A binder for this site on ribosomal protein uL18 from Mycoplasmoides genitalium has a mixed surface to deal with. Exposed aromatic and aliphatic side chains sit on and around a β-sheet, interspersed with polar and charged groups. Covering the greasy parts pushes water away from their polar neighbours, which may then need new hydrogen-bond partners.

The target sequence: MTRNDKRRIRHKRIVKKIRLTNLNNRVVLIVIKSLKNISVQAWDFSKNVVLTSSSSLQLKLKNGNKENAKLVGMDIATKLIKLNQKDVVFDTGGSKYHGRIAALAEGARAKGLNF

The starting binder, a nanobody: QVQLVESGGGLVQAGGSLRLSCAASGFTGRIITMGWYRQAPGKEREFVAAIIVISGRTYYADSVKGRFTISRDNAKNTVYLQMNSLKPEDTAVYYCAVTEPNGSDLTPTPPYWGQGTQVTVSS

Predicted starting complex, target first:
């Protein structure tokens, strides 16, 4: 079994555990990246709606680099706190927690989100 | 043009199984979420299951957890709902729902809905 196989198996266990403990009423943050921008959506799946969102474009930022990703994270958190949504599920897409995704998560936690 | 085509519905005895499919086509961007909702006569549409395309993470309504499984064919933009241990309470029209980003800012569009497929579970 290779290192990549061991990593994939560990990731599947983590995803399964999160899925088993994730109640339908918790808001899910979905991070979406492109070459030029980064976006995050706060989903309420029970109603199939996006409660709120933020992006480097919405904030009129030049690009979606790590520093701007942090600002996006701070913005989505500020909006969710106003909606009384502190406890969320953060979806990293199974990717490593680094780079622009980590920066966005840092910003969100700095503004009070728990995940 | 966007099309969502559901199939796999029908009449089944309680305790039986059905597999629903939803083929999604005509999307210009990457799909963000795919999911299933259902509506029984005289009731509001309710959530059944969803899959987040980029992560593969799945979510289920409490009423179907452990009995239904959502999955996706990455190559075909097709989402499936495997329904096991069906109960008369599962009788409804099942709708596929799909979301995509809006242009370059990745803002979500309103969800697209299919026409629905009838599932009837007899006692």
């Amino acid at each position: 079994m290779t290192r990549n196989d061991k990593r994939r198996i560990r990731h599947k266990r983590i995803v399964k555990k999160i899925r088993l403990t994730n109640l339908n009423n918790r808001v899910v943050l979905i991070v979406i990246k492109s070459l030029k921008n980064i976006s995050v959506q706060a989903w309420d799946f029970s109603k199939n709606v996006v409660l709120t969102s933020s992006s480097s474009l919405q904030l009129k930022l030049k690009n979606g680099n790590k520093e701007n990703a942090k600002l996006v994270g701070m913005d989505i958190a500020t909006k969710l706190i106003k909606l009384n949504q502190k406890d969320v599920v953060f979806d990293t897409g199974g990717s490593k927690y680094h780079g622009r995704i980590a920066a966005l998560a840092e910003g969100a936690r700095a503004k009070g989100l728990n995940f | 043009q966007v099309q969502l085509v559901e199939s796999g519905g029908g009449l089944v005895q309680a305790g039986g199984s059905l597999r629903l499919s939803c083929a999604a086509s005509g999307f210009t961007g990457r799909i963000i979420t795919m999911g299933w909702y259902r509506q029984a006569p005289g009731k509001e549409r309710e959530f059944v299951a969803a899959i987040i395309v980029i992560s593969g993470r799945t979510y289920y309504a409490d009423s179907v957890k452990g009995r239904f499984t959502i999955s996706r064919d990455n190559a075909k933009n097709t989402v499936y709902l495997q329904m096991n241990s069906l109960k008369p309470e599962d009788t409804a029209v099942y709708y596929c729902a799909v979301t995509e980003p809006n242009g370059s800012d990745l803002t979500p569009t309103p969800p697209y809905w299919g026409q629905g497929t009838q599932v009837t579970v007899s006692s």

Every structure and binding outcome here is a computer prediction, with nothing measured at the bench. Residues are numbered sequentially along each chain, without an antibody numbering scheme.

Initially, the binder's T33, F47, A50, I52 and Y59 surround target F45, while its CDR2 loop reaches target D91 and CDR3 lies across the strands. Each round tests substitutions on the baseline, the best design so far.

Would I32→L/S55→H/D105→T disrupt binding to the target? Yes, predicted binding is severely disrupted, and the starting design stays. The variant has no reliable docked position. In the baseline, binder I32 and D105 only graze the target, whereas S55 in CDR2 hydrogen-bonds to target D91 and sits against G93. Histidine may be too bulky there, though the substitutions cannot be judged separately.

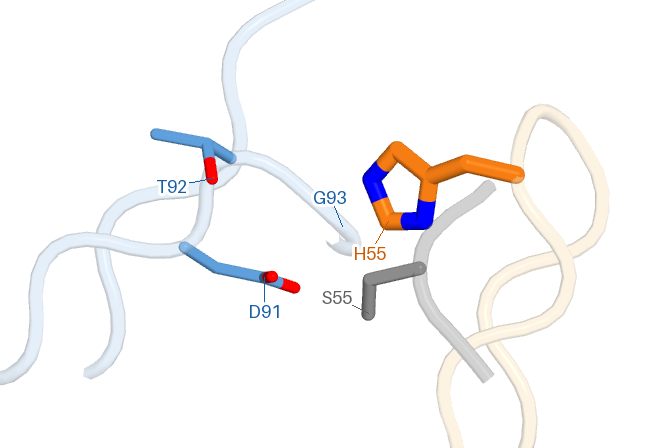
S55→H near target D91, T92 and G93, with the old side chain gray, the new one orange and target residues blue. Here and below, any dashes link polar atoms that lie close in one sampled model; the text goes by what most predictions agree on, which may be fewer bonds.

What's the binding verdict on I32→V/P101→L? Favorable: stronger predicted binding, and a new baseline. In CDR1, the old isoleucine only brushes target I32 and Q41, while valine settles against target I30. In CDR3, leucine reaches target I32 where proline has no lasting contact. Both plausibly help cover this hydrophobic patch.

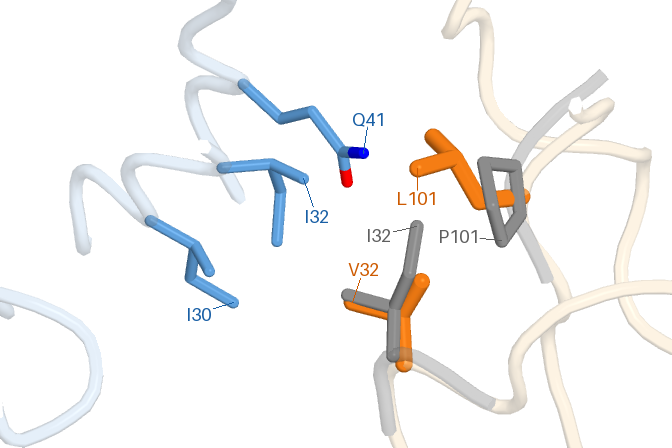
I32→V/P101→L beside target I30, I32 and Q41.

Is the V32→S/R57→Y/L106→F variant an improvement over the baseline? No, it's predicted to be a long step backward and is dropped. No convincing complex emerges. Beforehand, binder V32 rests on target I30, L106 lies against target S39 and L57, and R57 skims the target's V89 to D91. Serine may give up useful hydrophobic contact, or phenylalanine may crowd the leucine's spot.

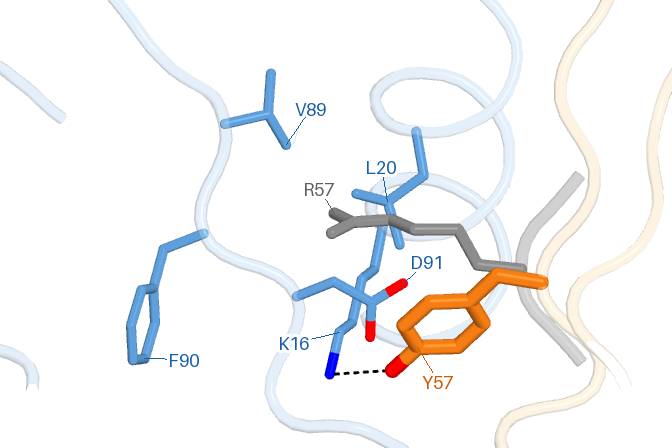
R57→Y with target V89, F90 and D91.

Is the nanobody a worse binder after D105→S? No, it's expected to bind about the same, so the baseline stands. This CDR3 aspartate grazes target S55 and L57, and serine grazes just L57. A charge this peripheral seems to contribute little.

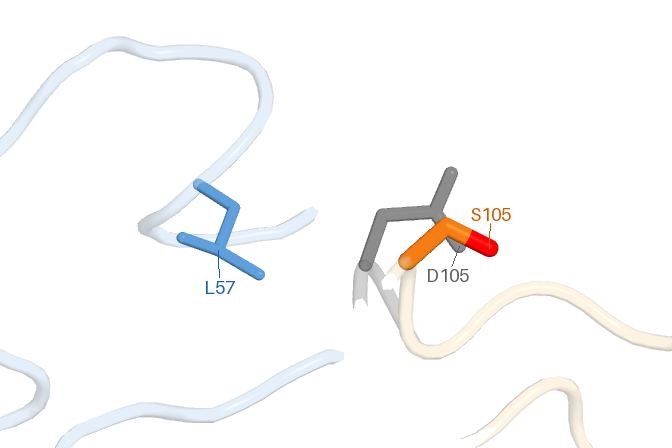
D105→S next to target L57.

Does A50→V/R57→Y improve binding, or is it a liability? Neither: the prediction is neutral, and the pair is not kept. In CDR2, valine touches target F45 as alanine does, and tyrosine meets target D91 more fully than arginine. However, binder Y59 loses target F45 and L106 loses target L57, so gains and losses may cancel. Since tyrosine is tolerated here, the third round's collapse more likely involves V32→S or L106→F.

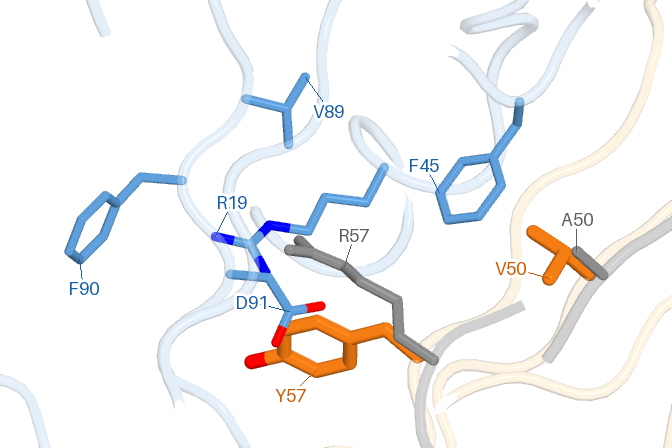
A50→V/R57→Y among target F45, V89, F90 and D91.

Good or bad for binding: T107→Y/P111→N? Bad, as modelled, and neither CDR3 substitution stays. Tyrosine turns a glancing contact with target Q58 into a fuller one, and asparagine replaces proline's packing against target N48 with a hydrogen bond to its backbone. Meanwhile, binder V32 slips off target I30. The new contacts may not repay that loss or the loss of proline's rigidity.

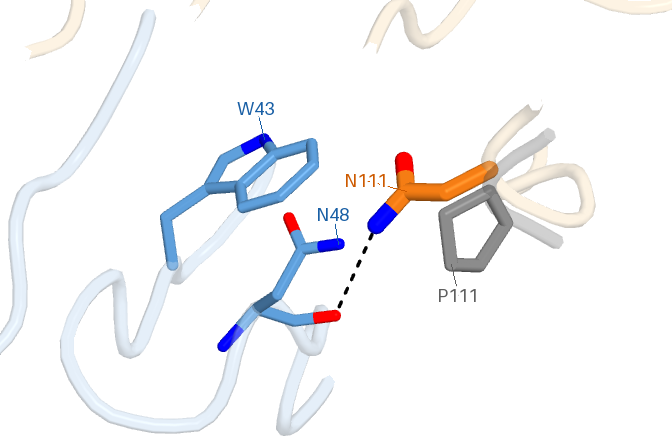
P111→N alongside target W43 and N48.

Would T33→S/I54→A disrupt binding? Yes, computed binding weakens, so the baseline holds. T33 in CDR1 nestles against target W43 and F45, which serine scarcely reaches. Alanine at 54 keeps isoleucine's contact with target G93, but binder I52 loses target D91. Thinner packing against the aromatic rings is a plausible cause.

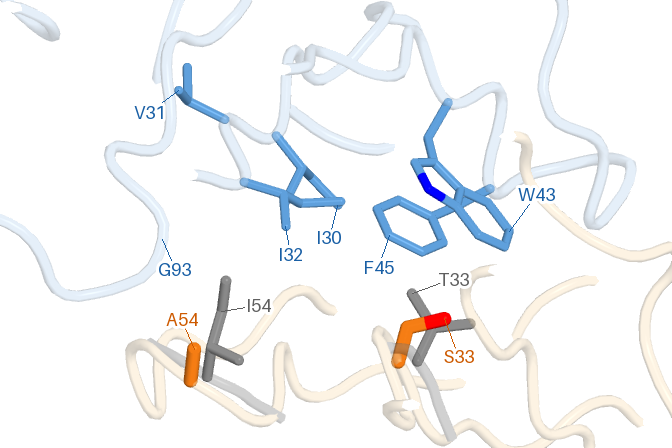
T33→S/I54→A with target I30, W43, F45 and G93.

What's the verdict on V32→T/A50→I/I52→L? Unfavorable: weaker predicted binding, with nothing carried forward. Threonine is shaped like valine but more polar, and it fails to hold the contact with target I30. Isoleucine at 50 still meets target F45, while leucine at 52 keeps I30 and D91 but loses F45. Either the added polarity or the reshuffled bulk could be responsible.

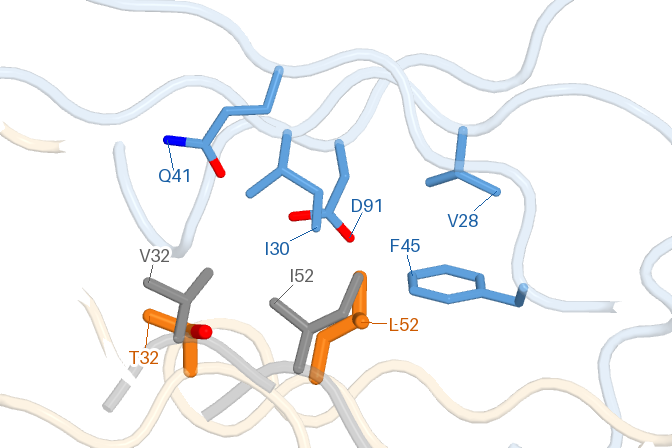
I52→L and V32→T near target I30, Q41, F45 and D91.

Is S55→N/Y59→H an improvement over the baseline? No, it's a step backward in modelled binding and is set aside. Asparagine preserves serine's contacts with target D91 and G93. Histidine keeps tyrosine's contacts with target V28 and F45 and adds a hydrogen bond to D91, but loses L23; binder V32 also leaves target I30. The lost hydrophobic contact may outweigh the extra bond.

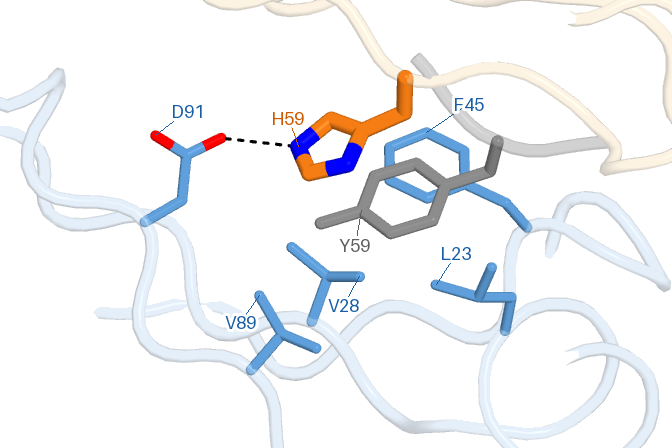
Y59→H among target L23, V28, F45 and D91.

Is the nanobody a worse binder after R57→P/Y59→N/P111→D? Yes, it's predicted to bind far worse, and the baseline remains. The variant cannot be placed with confidence. It gives up R57's light contact near target D91, Y59's ring against target L23, V28 and F45, and P111's packing against target N48. Lost packing, or a backbone strained by the new proline, could explain the drop.

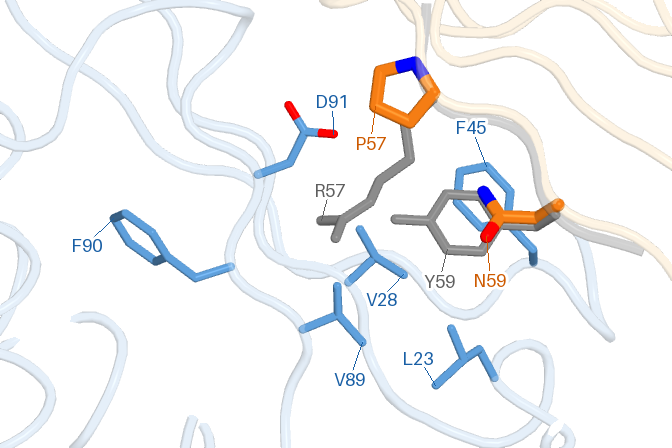
Y59→N and R57→P, laid onto the baseline's pose, with target L23, V28, F45 and D91.

Does T33→S alone improve binding, or is it a liability? It's a predicted liability, so threonine stays. Once again, contact with target W43 and F45 fades and binder I52 loses target D91. This time the cost belongs to a single missing methyl group, which probably fills space beside the rings. The earlier T33→S/I54→A setback therefore needs no contribution from alanine to explain it.

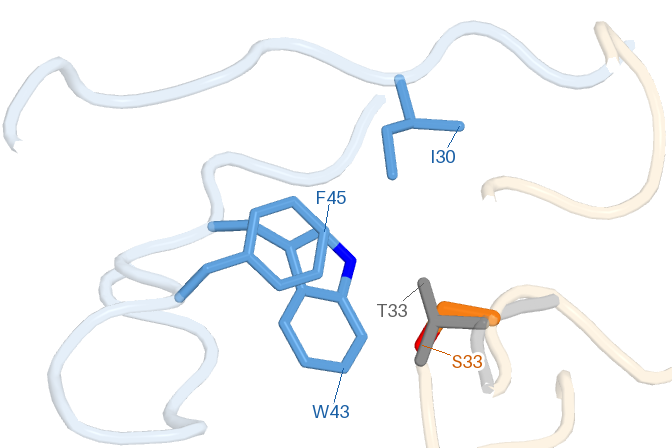
T33→S beside target I30, W43 and F45.

Good or bad for binding: P108→S? Good, by prediction, and it joins the baseline. This CDR3 proline lies against target Q41 and V50, whereas serine hydrogen-bonds to Q41. The backbone of binder L106 also gains a hydrogen bond to target S39, although V32 loses target I30. Removing the proline ring may let the loop match these polar strand residues more closely.

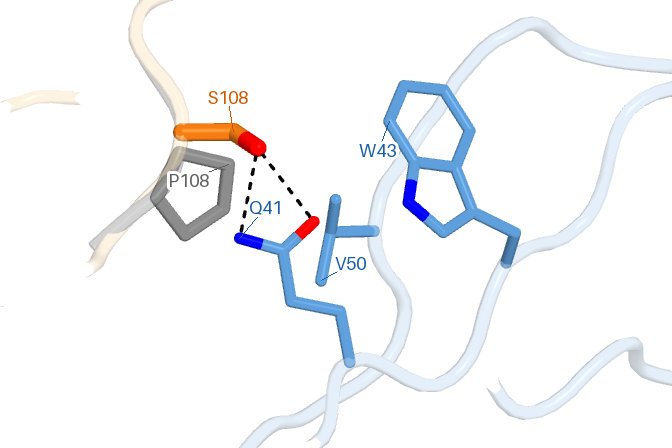
P108→S with target Q41, W43 and V50.

Would I54→P/D105→S disrupt binding? Yes, expected binding falls sharply, and the pair is discarded. The contacts don't explain it: position 54 still meets target G93, position 105 still brushes target S55 and L57, and binder V32 even regains target I30. Because D105→S alone is neutral on the earlier baseline, suspicion falls on the proline, which may distort CDR2.

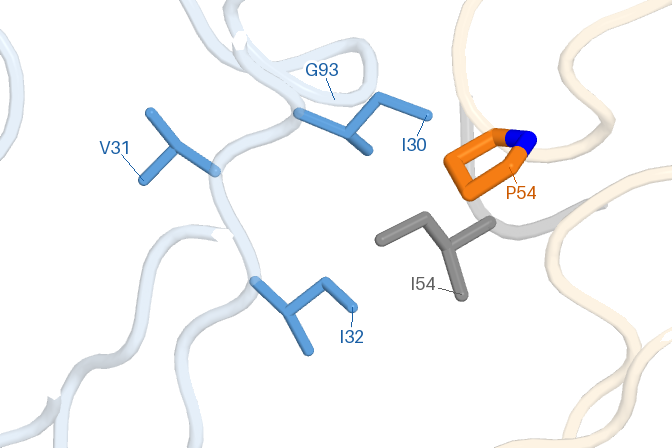
I54→P near target I30, V31, I32 and G93.

What's the binding verdict on I52→T/G103→E/T107→V? Favorable: computed binding strengthens, and all three enter the baseline. Threonine at 52 gives up isoleucine's contact with target F45, keeps I30 and D91, and adds a hydrogen bond to D91. Position 103 still has no steady partner, and 107 still skims target Q41 and Q58.

Elsewhere, binder R30 gains a hydrogen bond to the backbone of target K33, V32 settles against target I30 and W43, and I54 leaves target G93. Threonine's methyl and hydroxyl seem suited to a boundary between greasy and charged surface, but no single substitution can take the credit.

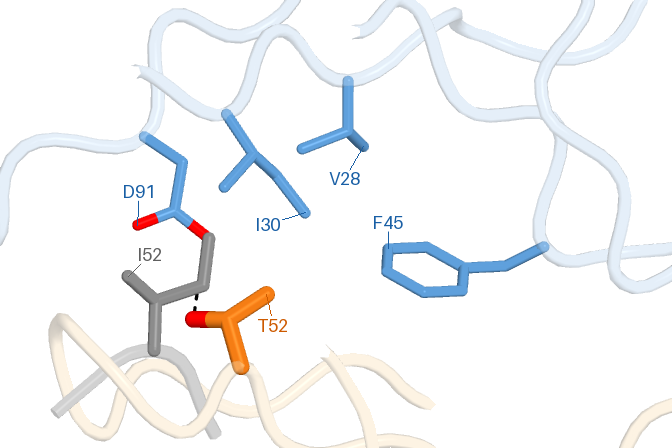
I52→T among target V28, I30, F45 and D91.

Is the L106→I/V107→Y variant an improvement? No, it's a large predicted setback and is not adopted. No dependable binding arrangement is found. In the baseline, L106 fits against target N37, S39 and L57, with its backbone bonded to S39, while V107 hardly meets target Q41 and Q58. Branching nearer the backbone at 106, or a large ring at 107, may unseat this stretch of CDR3.

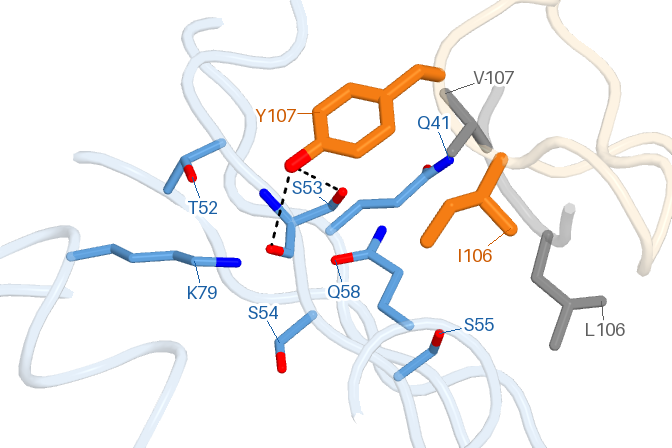
L106→I/V107→Y near target Q41, S55 and Q58.

Is the nanobody a worse binder after Y112→D? Yes, it's modelled to bind much worse, so tyrosine stays. In the baseline, this CDR3 ring leans against target R7, on a helix. Aspartate might look like a natural partner for arginine, yet the variant has no trustworthy docked structure. The contact may depend on a broad aromatic face, or tyrosine may help shape the loop.

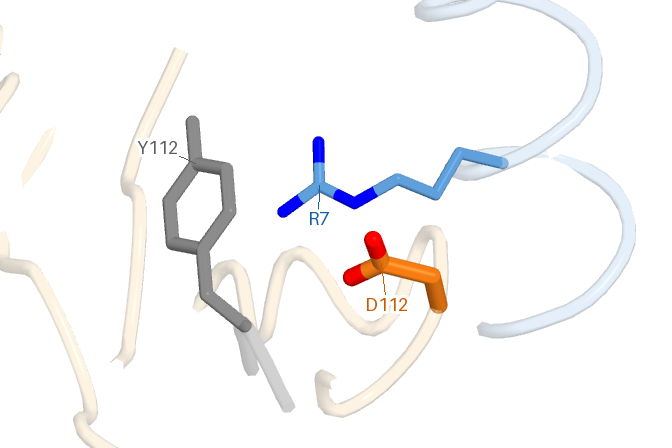
Y112→D, laid onto the baseline's pose, beside target R7.

Does R30→V/P111→N improve binding, or is it a liability? It's a serious predicted liability, leaving the baseline unchanged. The variant's position on the target is uncertain. Valine's side chain cannot reproduce the hydrogen bond from R30 in CDR1 to the backbone of target K33, and asparagine removes the proline ring that rests on target N48. P111→N appears in two losing variants, but never alone, so its share is unresolved.

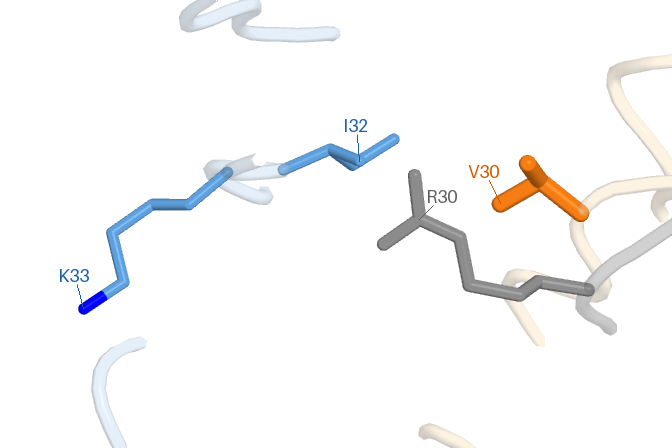
R30→V, laid onto the baseline's pose, with target I32 and K33.

The best design overall carries I32→V/I52→T/P101→L/G103→E/T107→V/P108→S. It is predicted to bind far better than the starting nanobody, with a confidently modelled interface.

Its sequence: QVQLVESGGGLVQAGGSLRLSCAASGFTGRIVTMGWYRQAPGKEREFVAAITVISGRTYYADSVKGRFTISRDNAKNTVYLQMNSLKPEDTAVYYCAVTELNESDLVSTPPYWGQGTQVTVSS

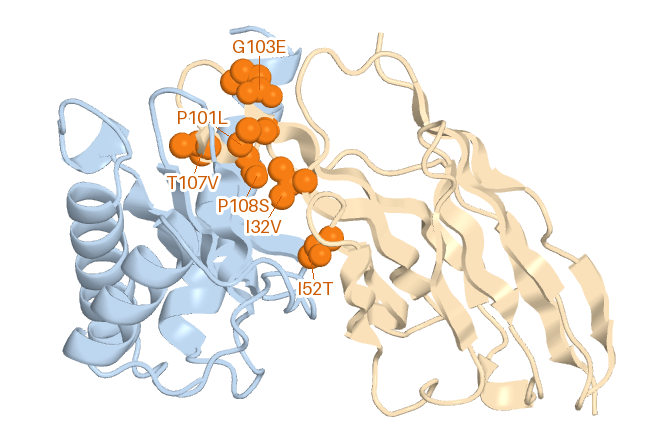
The final complex, with the target pale blue, the binder pale orange and side chains that differ from the start as orange spheres.

The predictions favor a binder that closely covers the target's hydrophobic patch of I30, I32, W43 and F45. That means threonine with its methyl group at binder position 33, aliphatic side chains such as V32 and L101, and aromatic Y59 beside target F45. Framework residues Y37, F47 and W113 add contacts around target F45 and N48, though they go untested.

Around that patch, the favored design uses small hydroxyl side chains: binder T52 and S55 for target D91, and S108 for target Q41. It also retains R30 for the backbone of target K33, L106 against S39, P111 against N48 and the Y112 ring against R7.

Binder positions 50, 57 and 105 appear to allow some variation. The predictions argue most directly against trimming T33 to serine or putting aspartate at 112, and more tentatively against polar residues at 32, proline at 54, and replacing Y59, L106 or P111. On this surface, an added hydrogen bond accompanies both gains and losses in predicted binding, so each is best weighed against the packing it displaces.